# Designing a minibinder against a Shewanella phage-type enzyme, edit by edit

A glutamate set among leucines is the most distinctive feature of this target's binding site. The target is a lambda phage pyridoxal phosphate dependent enzyme from Shewanella, or possibly one domain of it, and the binder is a 93-residue minibinder. Every structure and every binding effect described here is a computational prediction; none has been measured.

Target sequence: MNKILMSVTNPNGFKLELLLKQLQEEVAEKTARVAHDKSELAEKVKSNNLQIIKLLSEAEALQVESFKLMAAKAPDTGPLGYPRIGK

Starting binder sequence: DDDDEREFERMFARNRELISRILARADKILAAMNDADGDPDSQREYRRFFRRLRAILEEMQAALAQGADEAAAAFAFAFDFDFEFEEEEEDDD

Co-folded model of the target and the binder:
């Protein structure tokens, strides 16, 4: 329960890129809840939330790119193969 | 090969940096909420959310810092087992 990410010790956890996408949606939802609030605090929070969403989107894109590179190597790895890591 | 491993390490380091920037933003929001006179119920909800966000991001950072071996294991699980769970926000009342 304590770990959120999928790993060898937490196989039911979230994939990293999926969690990054979920966080973007949750932050966007929290931002929408205060869209009508014009107070100085609310405007500061909304501005920071938009920056967080942008950064999460960049991190998600990077993780998806990493996933594609791993998939290009993974078709023959499994427990039997060590196809070139650590040369 | 060596180029692939270096590319993974670059990508993980870059992702850790992005996550570090997000952590800095979350801390800035939490600090602003500690100093502000706002609606107590709204502040409590946002504080809970950003504490959760920070905890998730710290876990991501730790996983990325462990390097390619942990990321490769998570990748293998994603291929062998479809991730079917979607975690929904739960009310803590």
């Amino acid at each position: 329960m304590n770990k959120i990410l999928m790993s060898v010790t937490n196989p039911n956890g979230f994939k990293l890129e999926l969690l990054l996408k979920q966080l973007q949606e949750e932050v966007a939802e929290k931002t929408a809840r205060v869209a009508h609030d014009k107070s100085e605090l609310a405007e500061k929070v909304k501005s920071n939330n938009l920056q967080i969403i942008k950064l999460l989107s960049e991190a998600e894109a990077l993780q998806v790119e990493s996933f594609k590179l791993m998939a290009a190597k993974a078709p023959d790895t499994g427990p039997l193969g060590y196809p070139r890591i650590g040369k | 090969d060596d180029d692939d491993e270096r590319e993974f390490e670059r990508m993980f380091a870059r992702n850790r940096e992005l996550i570090s920037r997000i952590l800095a933003r979350a801390d800035k929001i939490l600090a602003a909420m500690n100093d502000a006179d706002g609606d107590p119920d709204s502040q409590r909800e946002y504080r809970r959310f950003f504490r959760r966000l920070r905890a998730i991001l710290e876990e991501m950072q730790a996983a990325l810092a462990q390097g390619a071996d942990e990321a490769a294991a998570a990748f293998a699980f994603a291929f062998d087992f479809d991730f079917e769970f979607e975690e929904e926000e739960e009310d803590d009342d």

That glutamate is the target's E58. Its neighbours along the helix include L55, L56, A59 and L62, and the wider site mixes greasy residues such as L16, L19 and I52 with charged ones such as K30, R33, K44 and E65. A binder has to cover the grease and also answer the charge. The starting design has no trustworthy predicted placement here. Each variant below changes the baseline, meaning the best design so far. Edits are always in the binder, and they are kept only when the variant becomes the new baseline.

## N15Q/E90P

Problem: N15 lies in helix 1 of the binder and E90 in its C-terminal tail. What does N15Q/E90P do to the starting design?

Solution: Predicted binding is stronger, and both edits carry forward. The start offers no reliable contacts for comparison. In the new pose, Q15 hydrogen-bonds to the backbone of the target's A59 and rests against A59 and L62, while P90 has no steady target contact. The longer side chain of Q probably covers more of the target than N could, though the two edits are not separated.

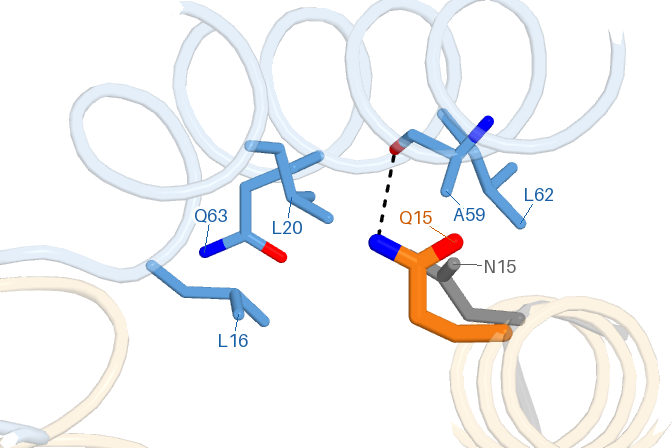
Close-up of N15Q with target residues L16, L20, A59, L62 and Q63; the old side chain is gray, the new one orange and the target's residues blue. In every panel, a dashed line is a polar contact in that particular model; the description keeps to bonds found in a majority of the models.

## I29N/E86R

Problem: I29 is in helix 1 and E86 in helix 4. How does the baseline respond to I29N/E86R?

Solution: The variant is expected to enhance affinity, and it becomes the baseline. I29 touches only the target's N48. N29 touches V45 and N48 and hydrogen-bonds to N48 and N49, and the binder's M33 also gains V45. Neither E86 nor R86 meets the target steadily. An amide side chain can hydrogen-bond with the target's asparagines where isoleucine's cannot, which may help.

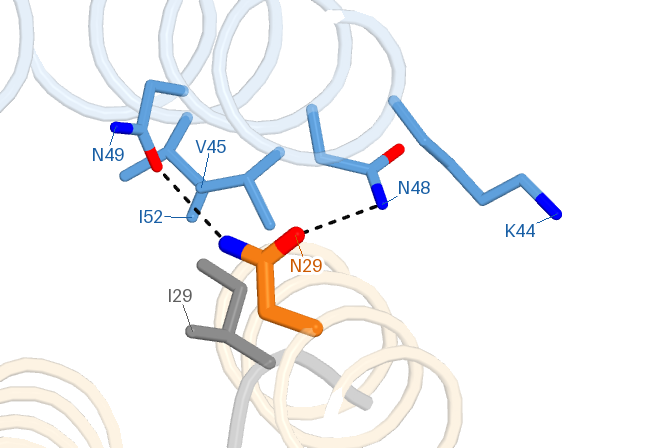
Close-up of I29N with target residues K44, V45, N48, N49 and I52.

## R25L/A32L

Problem: Both residues sit in helix 1. What follows when R25L/A32L puts leucine at each?

Solution: The modelled interaction gets stronger, so both leucines stay. R25 hydrogen-bonds to the target's N48 and touches Q51 and I52; L25 gives up the hydrogen bond but covers all three residues. A32 reaches only K44, whereas L32 reaches L41, K44 and V45. The pose moves, and the binder's F79 loses F14. The larger greasy side chain at 32 plausibly suits L41 and V45, but the variant does not show which leucine matters more.

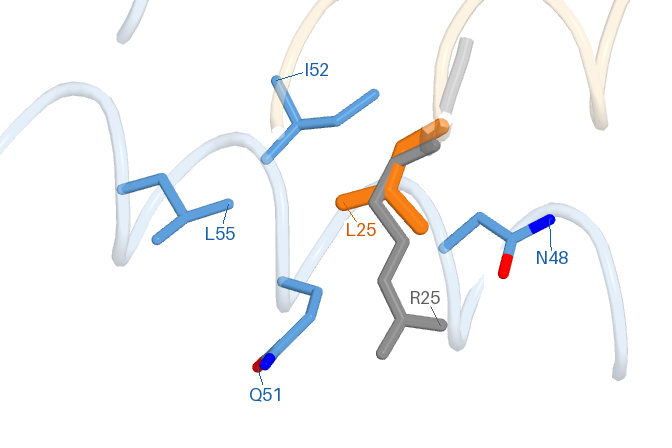
Close-up of R25L with target residues N48, Q51, I52 and L55.

## E5R/L25F/E45D/D80N

Problem: E5 and L25 are in helix 1, E45 in helix 2 and D80 in a loop. What is the combined effect of E5R/L25F/E45D/D80N?

Solution: Predicted affinity is about unchanged, and the baseline stays. F25 keeps the target's N48, Q51 and I52 and adds L55. E45 forms salt bridges with K30 and R33, but D45 holds only K30. R5 and N80 make just faint contacts, with G86 and K15, and the binder's L32 loses V45. D is shorter than E, which may explain the lost partner; gains and losses could then cancel.

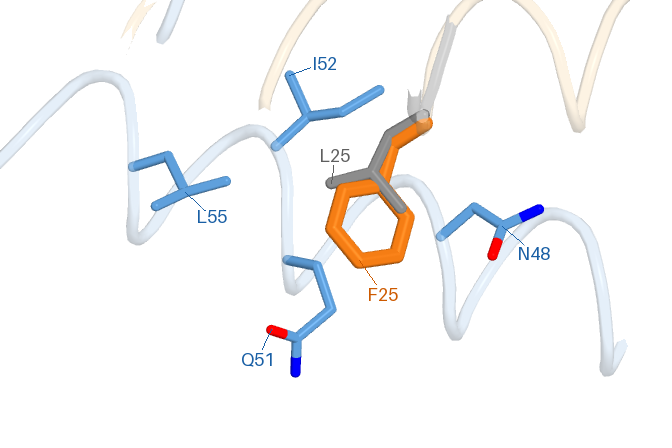
Close-up of L25F with target residues N48, Q51, I52 and L55.

## K28E/D91Y

Problem: K28 is in helix 1 and D91 in the tail. Does K28E/D91Y alter the predicted binding?

Solution: Hardly at all; the variant is level with the baseline, which is retained. K28 only grazes the target's N48, while E28 forms a salt bridge with K44. Position 91 has no steady contact before or after. In the moved pose, the binder's F8 gains K73 and F75 loses M70. Opposite charges do attract, but this pair seems to add little overall.

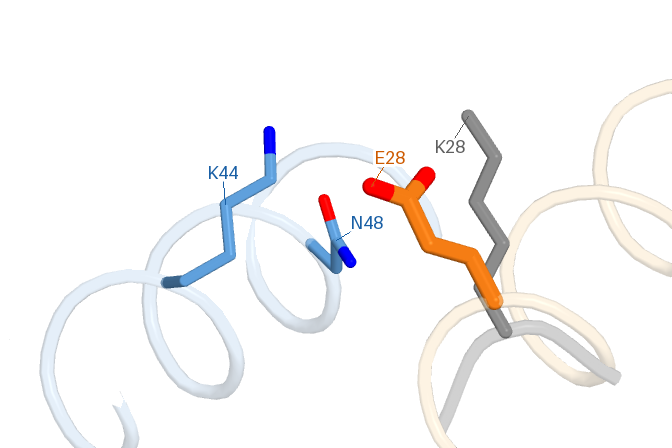
Close-up of K28E with target residues K44 and N48.

## E7R/L25H/F75Y/F83Y

Problem: E7 and L25 are in helix 1, F75 in helix 3 and F83 in a loop. What comes of E7R/L25H/F75Y/F83Y?

Solution: The modelled interaction is essentially the same, and none of the edits is kept. R7 holds E7's contact with the target's L69 and adds a salt bridge with E65. H25 keeps Q51 and I52 but loses N48. Y75 trades Q63 and M70 for P79, and Y83 drops a faint touch on T77. Elsewhere, the binder's F12 gains I85, K28 gains N48 and L32 loses V45. The new charge pair at R7 may simply be offset by the losses.

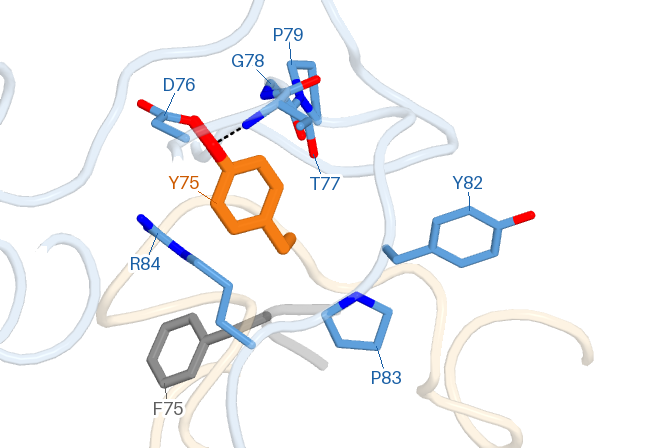
Close-up of F75Y, the old binder laid onto the new pose, with target residues D76, T77, G78, P79, Y82, P83 and R84.

## E5L/R52K/D80E/F85Y

Problem: These residues are spread over helix 1, helix 2, a loop and helix 4. What does E5L/R52K/D80E/F85Y change?

Solution: Predicted binding is on a par with the baseline, which stands. None of the four positions has a steady target contact before or after, although the pose moves. With no side chain meeting the target, a small effect is unsurprising, even where E5L removes a charge.

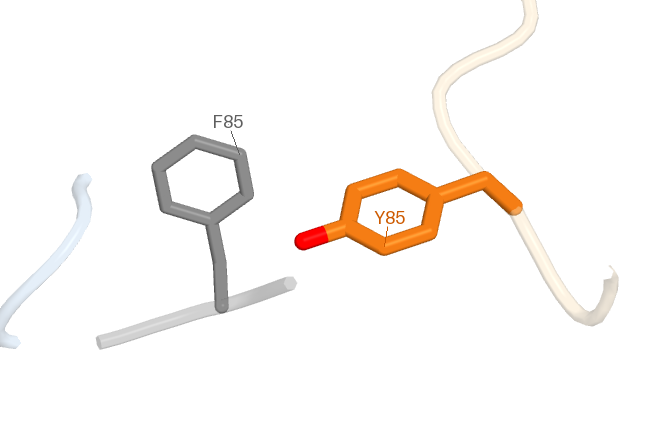
Close-up of F85Y, the old binder laid onto the new pose; no target residue is close enough to be drawn.

## A76M/F79W

Problem: A76 and F79 both lie in the loop region before helix 4. How does A76M/F79W fare?

Solution: It neither stabilizes nor destabilizes the predicted complex noticeably, and the baseline remains. A76 only brushes the target's P83 and F79 has no steady contact. M76 and W79 both settle against M6 in a moved pose. Larger side chains offer more surface, but extra cover on this one greasy residue appears to be worth little.

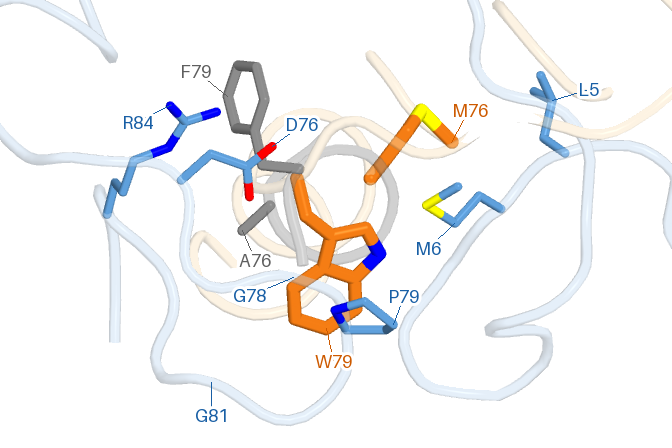
Close-up of F79W and A76M with target residues L5, M6, D76, G78, P79, G81 and R84.

## Q15L/D82I

Problem: Q15 is in helix 1 and D82 in a loop. What happens with Q15L/D82I?

Solution: Expected affinity is roughly equal, so neither edit is adopted. L15 keeps the target's A59 and L62 but loses the hydrogen bond to A59's backbone. I82 gains N12, the binder's F12 gains I85, and L32 loses V45. Leucine's side chain cannot hydrogen-bond, but its greasy character suits L62, which may soften the loss.

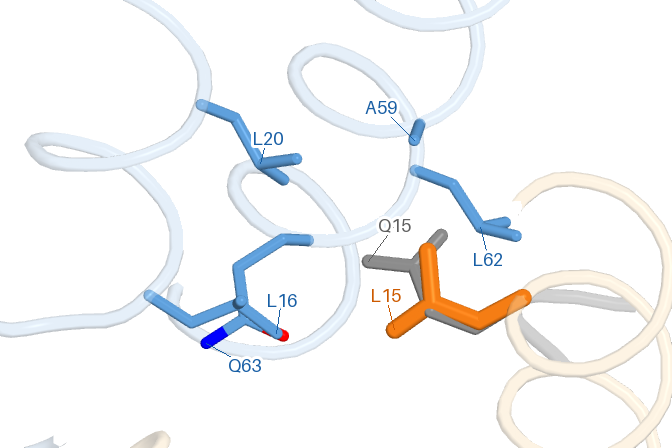
Close-up of Q15L with target residues L16, L20, A59, L62 and Q63.

## K28E/A76S

Problem: K28E returns, now joined by a loop edit. What does K28E/A76S do?

Solution: Again the prediction barely moves, and the baseline holds. E28 forms the same salt bridge with the target's K44. S76 exchanges a faint touch on P83 for one on K15, and the binder's N29 loses its packing against N48. The attraction between E28 and K44 may be paid for by that loss.

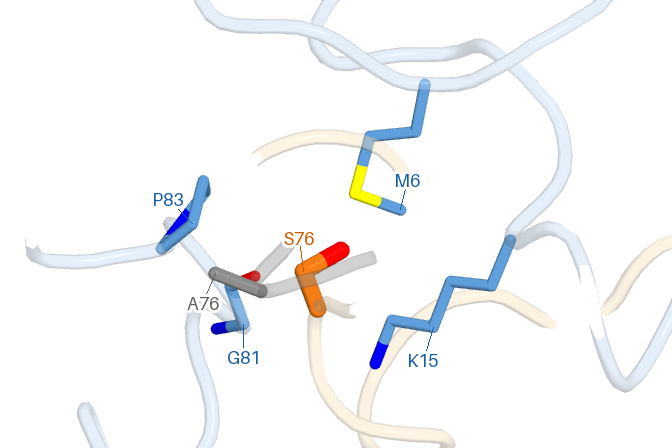
Close-up of A76S, the old binder laid onto the new pose, with target residues M6, K15, G81 and P83.

## Q15R/A76D

Problem: Here helix 1 and the loop each receive a charged residue. What is the effect of Q15R/A76D?

Solution: Predicted binding is weaker, and the baseline is unchanged. R15 loses both the packing and the backbone hydrogen bond at the target's A59. It keeps L62 and gains hydrogen bonds to Q63 and S66. D76 loses A76's faint contact with P83, while the binder's F8 gains K73. R is bulkier than Q and charged, so it may suit the surface around A59 less well, but A76D could share the blame.

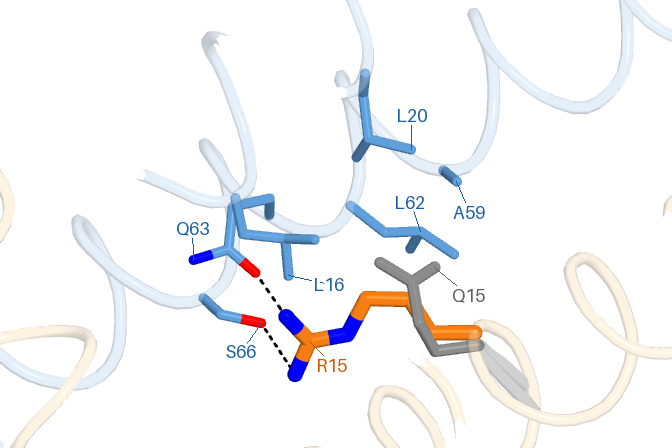
Close-up of Q15R with target residues L16, L20, A59, L62, Q63 and S66.

## F75E/F85Y

Problem: F75 is in helix 3 and F85 in helix 4. What does F75E/F85Y do to the complex?

Solution: There is no clear change in predicted binding, and the baseline stays. F75 lies against the target's Q63 and M70; E75 has no steady contact. Position 85 has none either way. A charged side chain is a poor match for greasy M70, yet losing this contact seems to cost little in the moved pose.

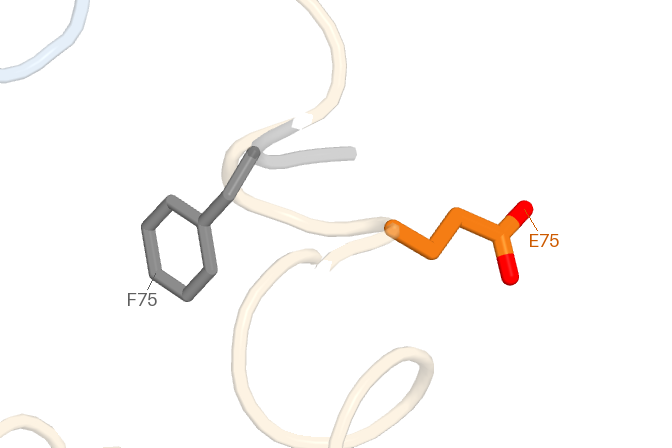
Close-up of F75E, the old binder laid onto the new pose; no target residue is close enough to be drawn.

## L25Q/F50L

Problem: L25 is in helix 1 and F50 in helix 2. How does L25Q/F50L compare?

Solution: The variant is predicted to destabilize the complex, and it is dropped. Q25 keeps the target's N48, Q51 and I52 and even adds a hydrogen bond to N48. L50 loses F50's faint contacts with N49 and I52. The binder's Y46 gains a hydrogen bond to N49 but loses V34, and N29 and L32 both lose V45. Polar Q is probably a poorer partner for I52 than L is, though the wider losses may matter as much.

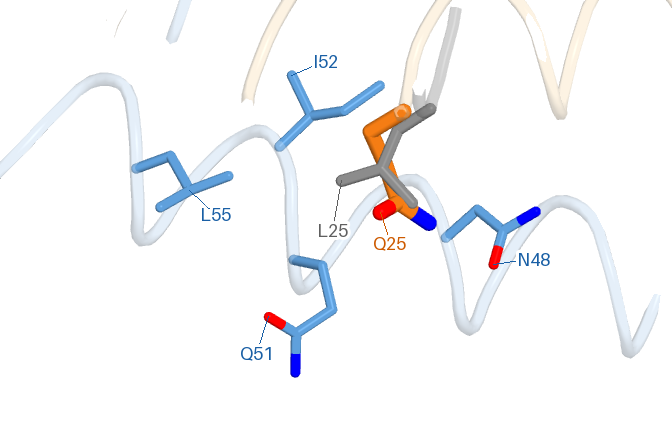
Close-up of L25Q with target residues N48, Q51, I52 and L55.

## D4M/F8W/L53Y/F77I

Problem: D4 and F8 are in helix 1, L53 in helix 2 and F77 in a loop. What results from D4M/F8W/L53Y/F77I?

Solution: The modelled interaction gets weaker, leaving the baseline in place. D4 has a salt bridge with the target's K73, while M4 only skims L69 and K73. W8 keeps L69 and M70 but swaps S66 for K73. Y53 keeps L23, I77 loses M6, and the binder's I22 loses I52. Uncharged M cannot replace D's attraction to K73, a likely but unisolated cause.

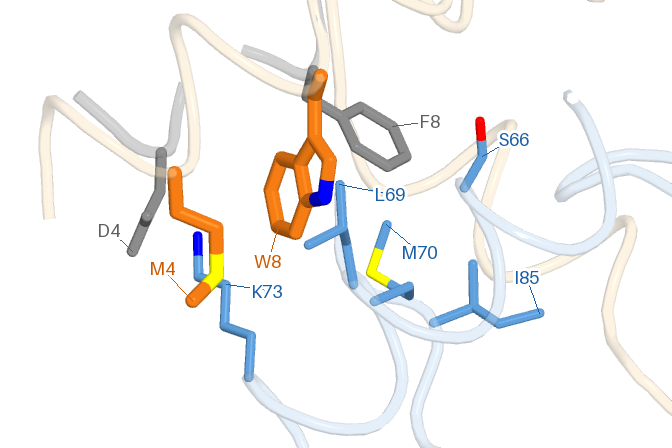
Close-up of F8W and D4M with target residues S66, L69, M70, K73 and I85.

## F8Y/R52Y/E59S/M60F

Problem: F8 is in helix 1 and the other three residues are in helix 2. What does F8Y/R52Y/E59S/M60F do?

Solution: It is expected to reduce affinity, and the baseline survives. E59 touches the target's K3, I4 and L5 and hydrogen-bonds to the backbones of I4 and L5; S59 has no steady contact. F60 keeps L16 but loses L5, L19 and L20. Y8 keeps L69, trading S66 and M70 for I85. Y52 merely grazes E26, and the binder's F75 loses M70. S is much shorter than E, which may explain the empty space at 59.

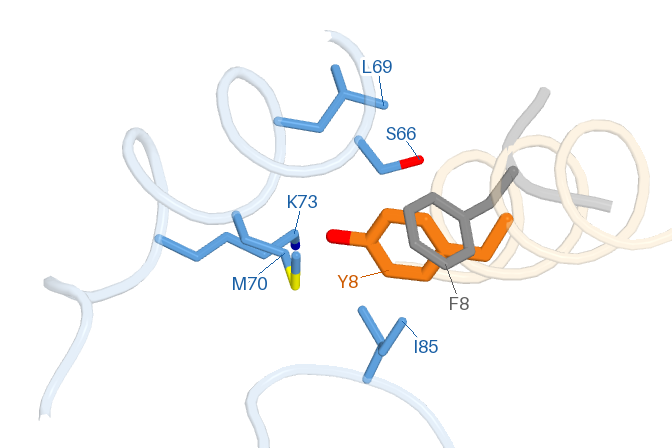
Close-up of F8Y with target residues S66, L69, M70, K73 and I85.

## R14H/N29W/R52Y/A78D

Problem: R14 and N29 are in helix 1, R52 in helix 2 and A78 in a loop. Where does R14H/N29W/R52Y/A78D lead?

Solution: Predicted binding is far weaker, and the baseline is kept. H14 still touches the target's L62 but loses R14's salt bridge with E58. W29 keeps V45 and a hydrogen bond to N49 but loses N48. D78 comes close to the target's D76, and Y52 finds no steady contact. The binder's I22, L32 and F75 lose I52, V45 and M70, despite small gains at F12 and L25. Like charges repel, so D78 may contribute, but the drop cannot be assigned to one edit.

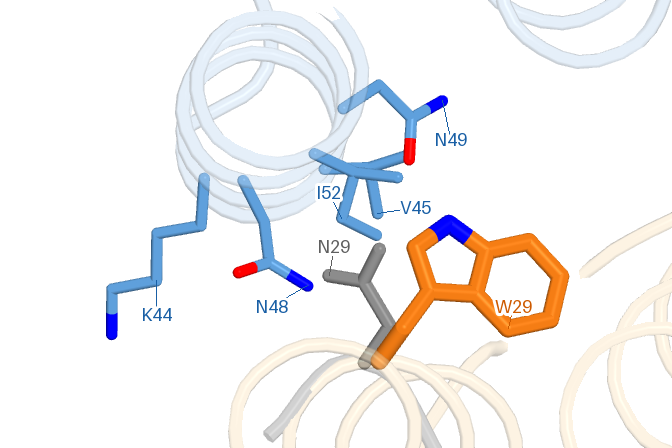
Close-up of N29W with target residues K44, V45, N48, N49 and I52.

## E7R/K28R/N29Y/E59Q

Problem: Three of these residues are in helix 1, and E59 is in helix 2. What does E7R/K28R/N29Y/E59Q do?

Solution: The complex is predicted to be strongly destabilized, and the baseline stays. R7 adds a salt bridge with the target's E65, and R28 grazes N48 just as K28 does. Y29 touches V45 and N49 but loses the hydrogen bonds to N48 and N49. Q59 keeps I4, including its backbone hydrogen bond, but loses K3 and L5. The binder's I22 also loses I52, while F50 gains it. Q lacks E's negative charge, which may suit K3, but again no single edit is isolated.

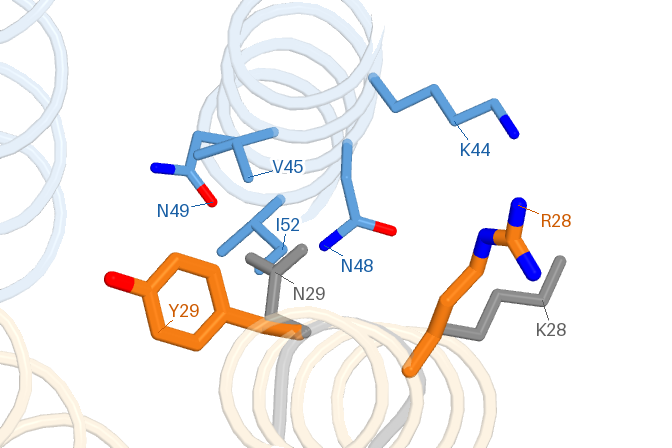
Close-up of N29Y and K28R with target residues K44, V45, N48, N49 and I52.

## N29L/M60I/F79A/F85G

Problem: N29 is in helix 1, M60 in helix 2, F79 in a loop and F85 in helix 4. How does N29L/M60I/F79A/F85G behave?

Solution: Predicted binding stays about level, and the baseline is not replaced. L29 keeps the target's V45 but loses N48 and both hydrogen bonds. I60 holds L5, L16 and L19, losing only L20. Positions 79 and 85 have no steady contact either way. The binder's L32 loses L41 and V45, while L25's backbone gains a hydrogen bond to N48. Isoleucine remains greasy, which probably lets it stand in for M60.

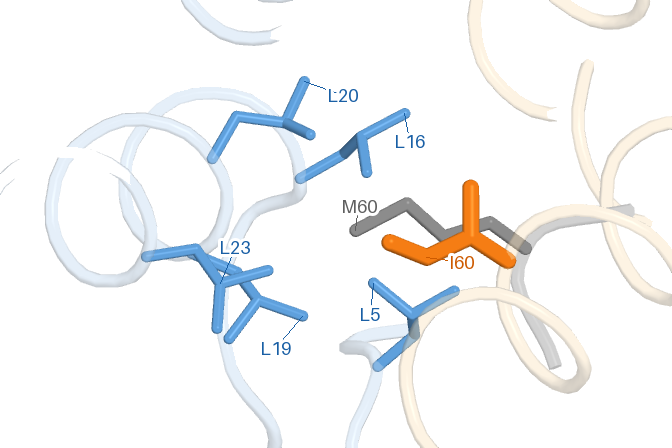
Close-up of M60I with target residues L5, L16, L19, L20 and L23.

## M60I/E88F/D91Y/D92N

Problem: M60I returns, with E88F in helix 4 and two tail edits. What does M60I/E88F/D91Y/D92N achieve?

Solution: The variant is predicted to stabilize the complex, and all four edits enter the baseline. I60 again covers the target's L5, L16 and L19 without L20. E88 has no steady contact, whereas F88 lies against E26; positions 91 and 92 stay clear of the target. Replacing E88 removes a negative charge near E26, a plausible help, though E88F is never tested alone.

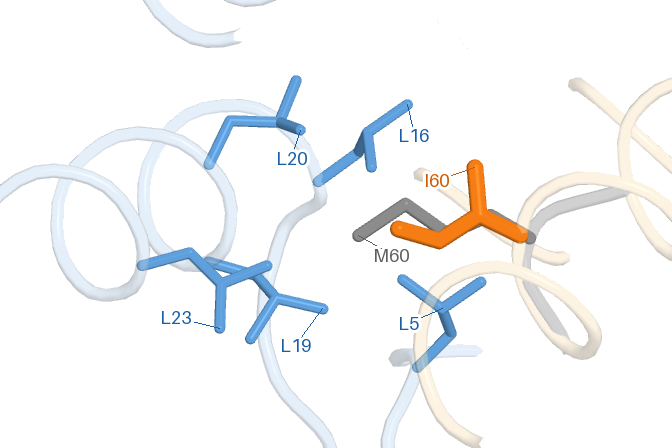
Close-up of M60I with target residues L5, L16, L19, L20 and L23.

## The best design

The overall best is this last baseline, which combines N15Q, I29N, R25L, A32L, M60I, E86R, E88F, E90P, D91Y and D92N. Its predicted binding is far stronger than the starting design's, and its modelled pose is confident.

Best binder sequence: DDDDEREFERMFARQRELISRILALADKNLALMNDADGDPDSQREYRRFFRRLRAILEEIQAALAQGADEAAAAFAFAFDFDFEFREFEPYND

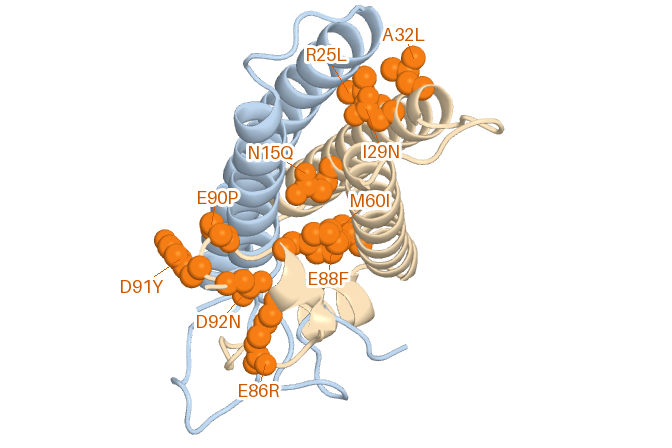
The whole final complex, with the target pale blue, the binder pale orange and the side chains that differ from the start shown as orange spheres.

## What this target wants from a binder

The predictions favor a greasy spine along helices 1 and 2. Binder residues F8, M11, L18, I22, L25 and L32 run along the target from L69 to L41, while F49, L53, I56 and I60 cover the side holding L16, L19 and L23. Position 25 tolerates F or H, but Q appears in a weaker variant. Position 60 accepts I, while F appears in a weaker one.

Polar and charged side chains work best at particular points. R14 answers the target's E58, E45 answers R33, and E59 holds the K3 to L5 stretch; variants that replace R14 or E59 all weaken. N29 suits the asparagines at 48 and 49. L is tolerated there in one combination, but W and Y both occur in far weaker variants. Q15 suits A59, with L about as good and R doubtful.

The predictions advise against placing negative charge near the target's D76, shortening E59, or swapping F8 for W or Y, though each warning comes from combined edits. New salt bridges at positions 7 and 28 bring no clear gain, so an added charge pair is no substitute for keeping the existing contacts.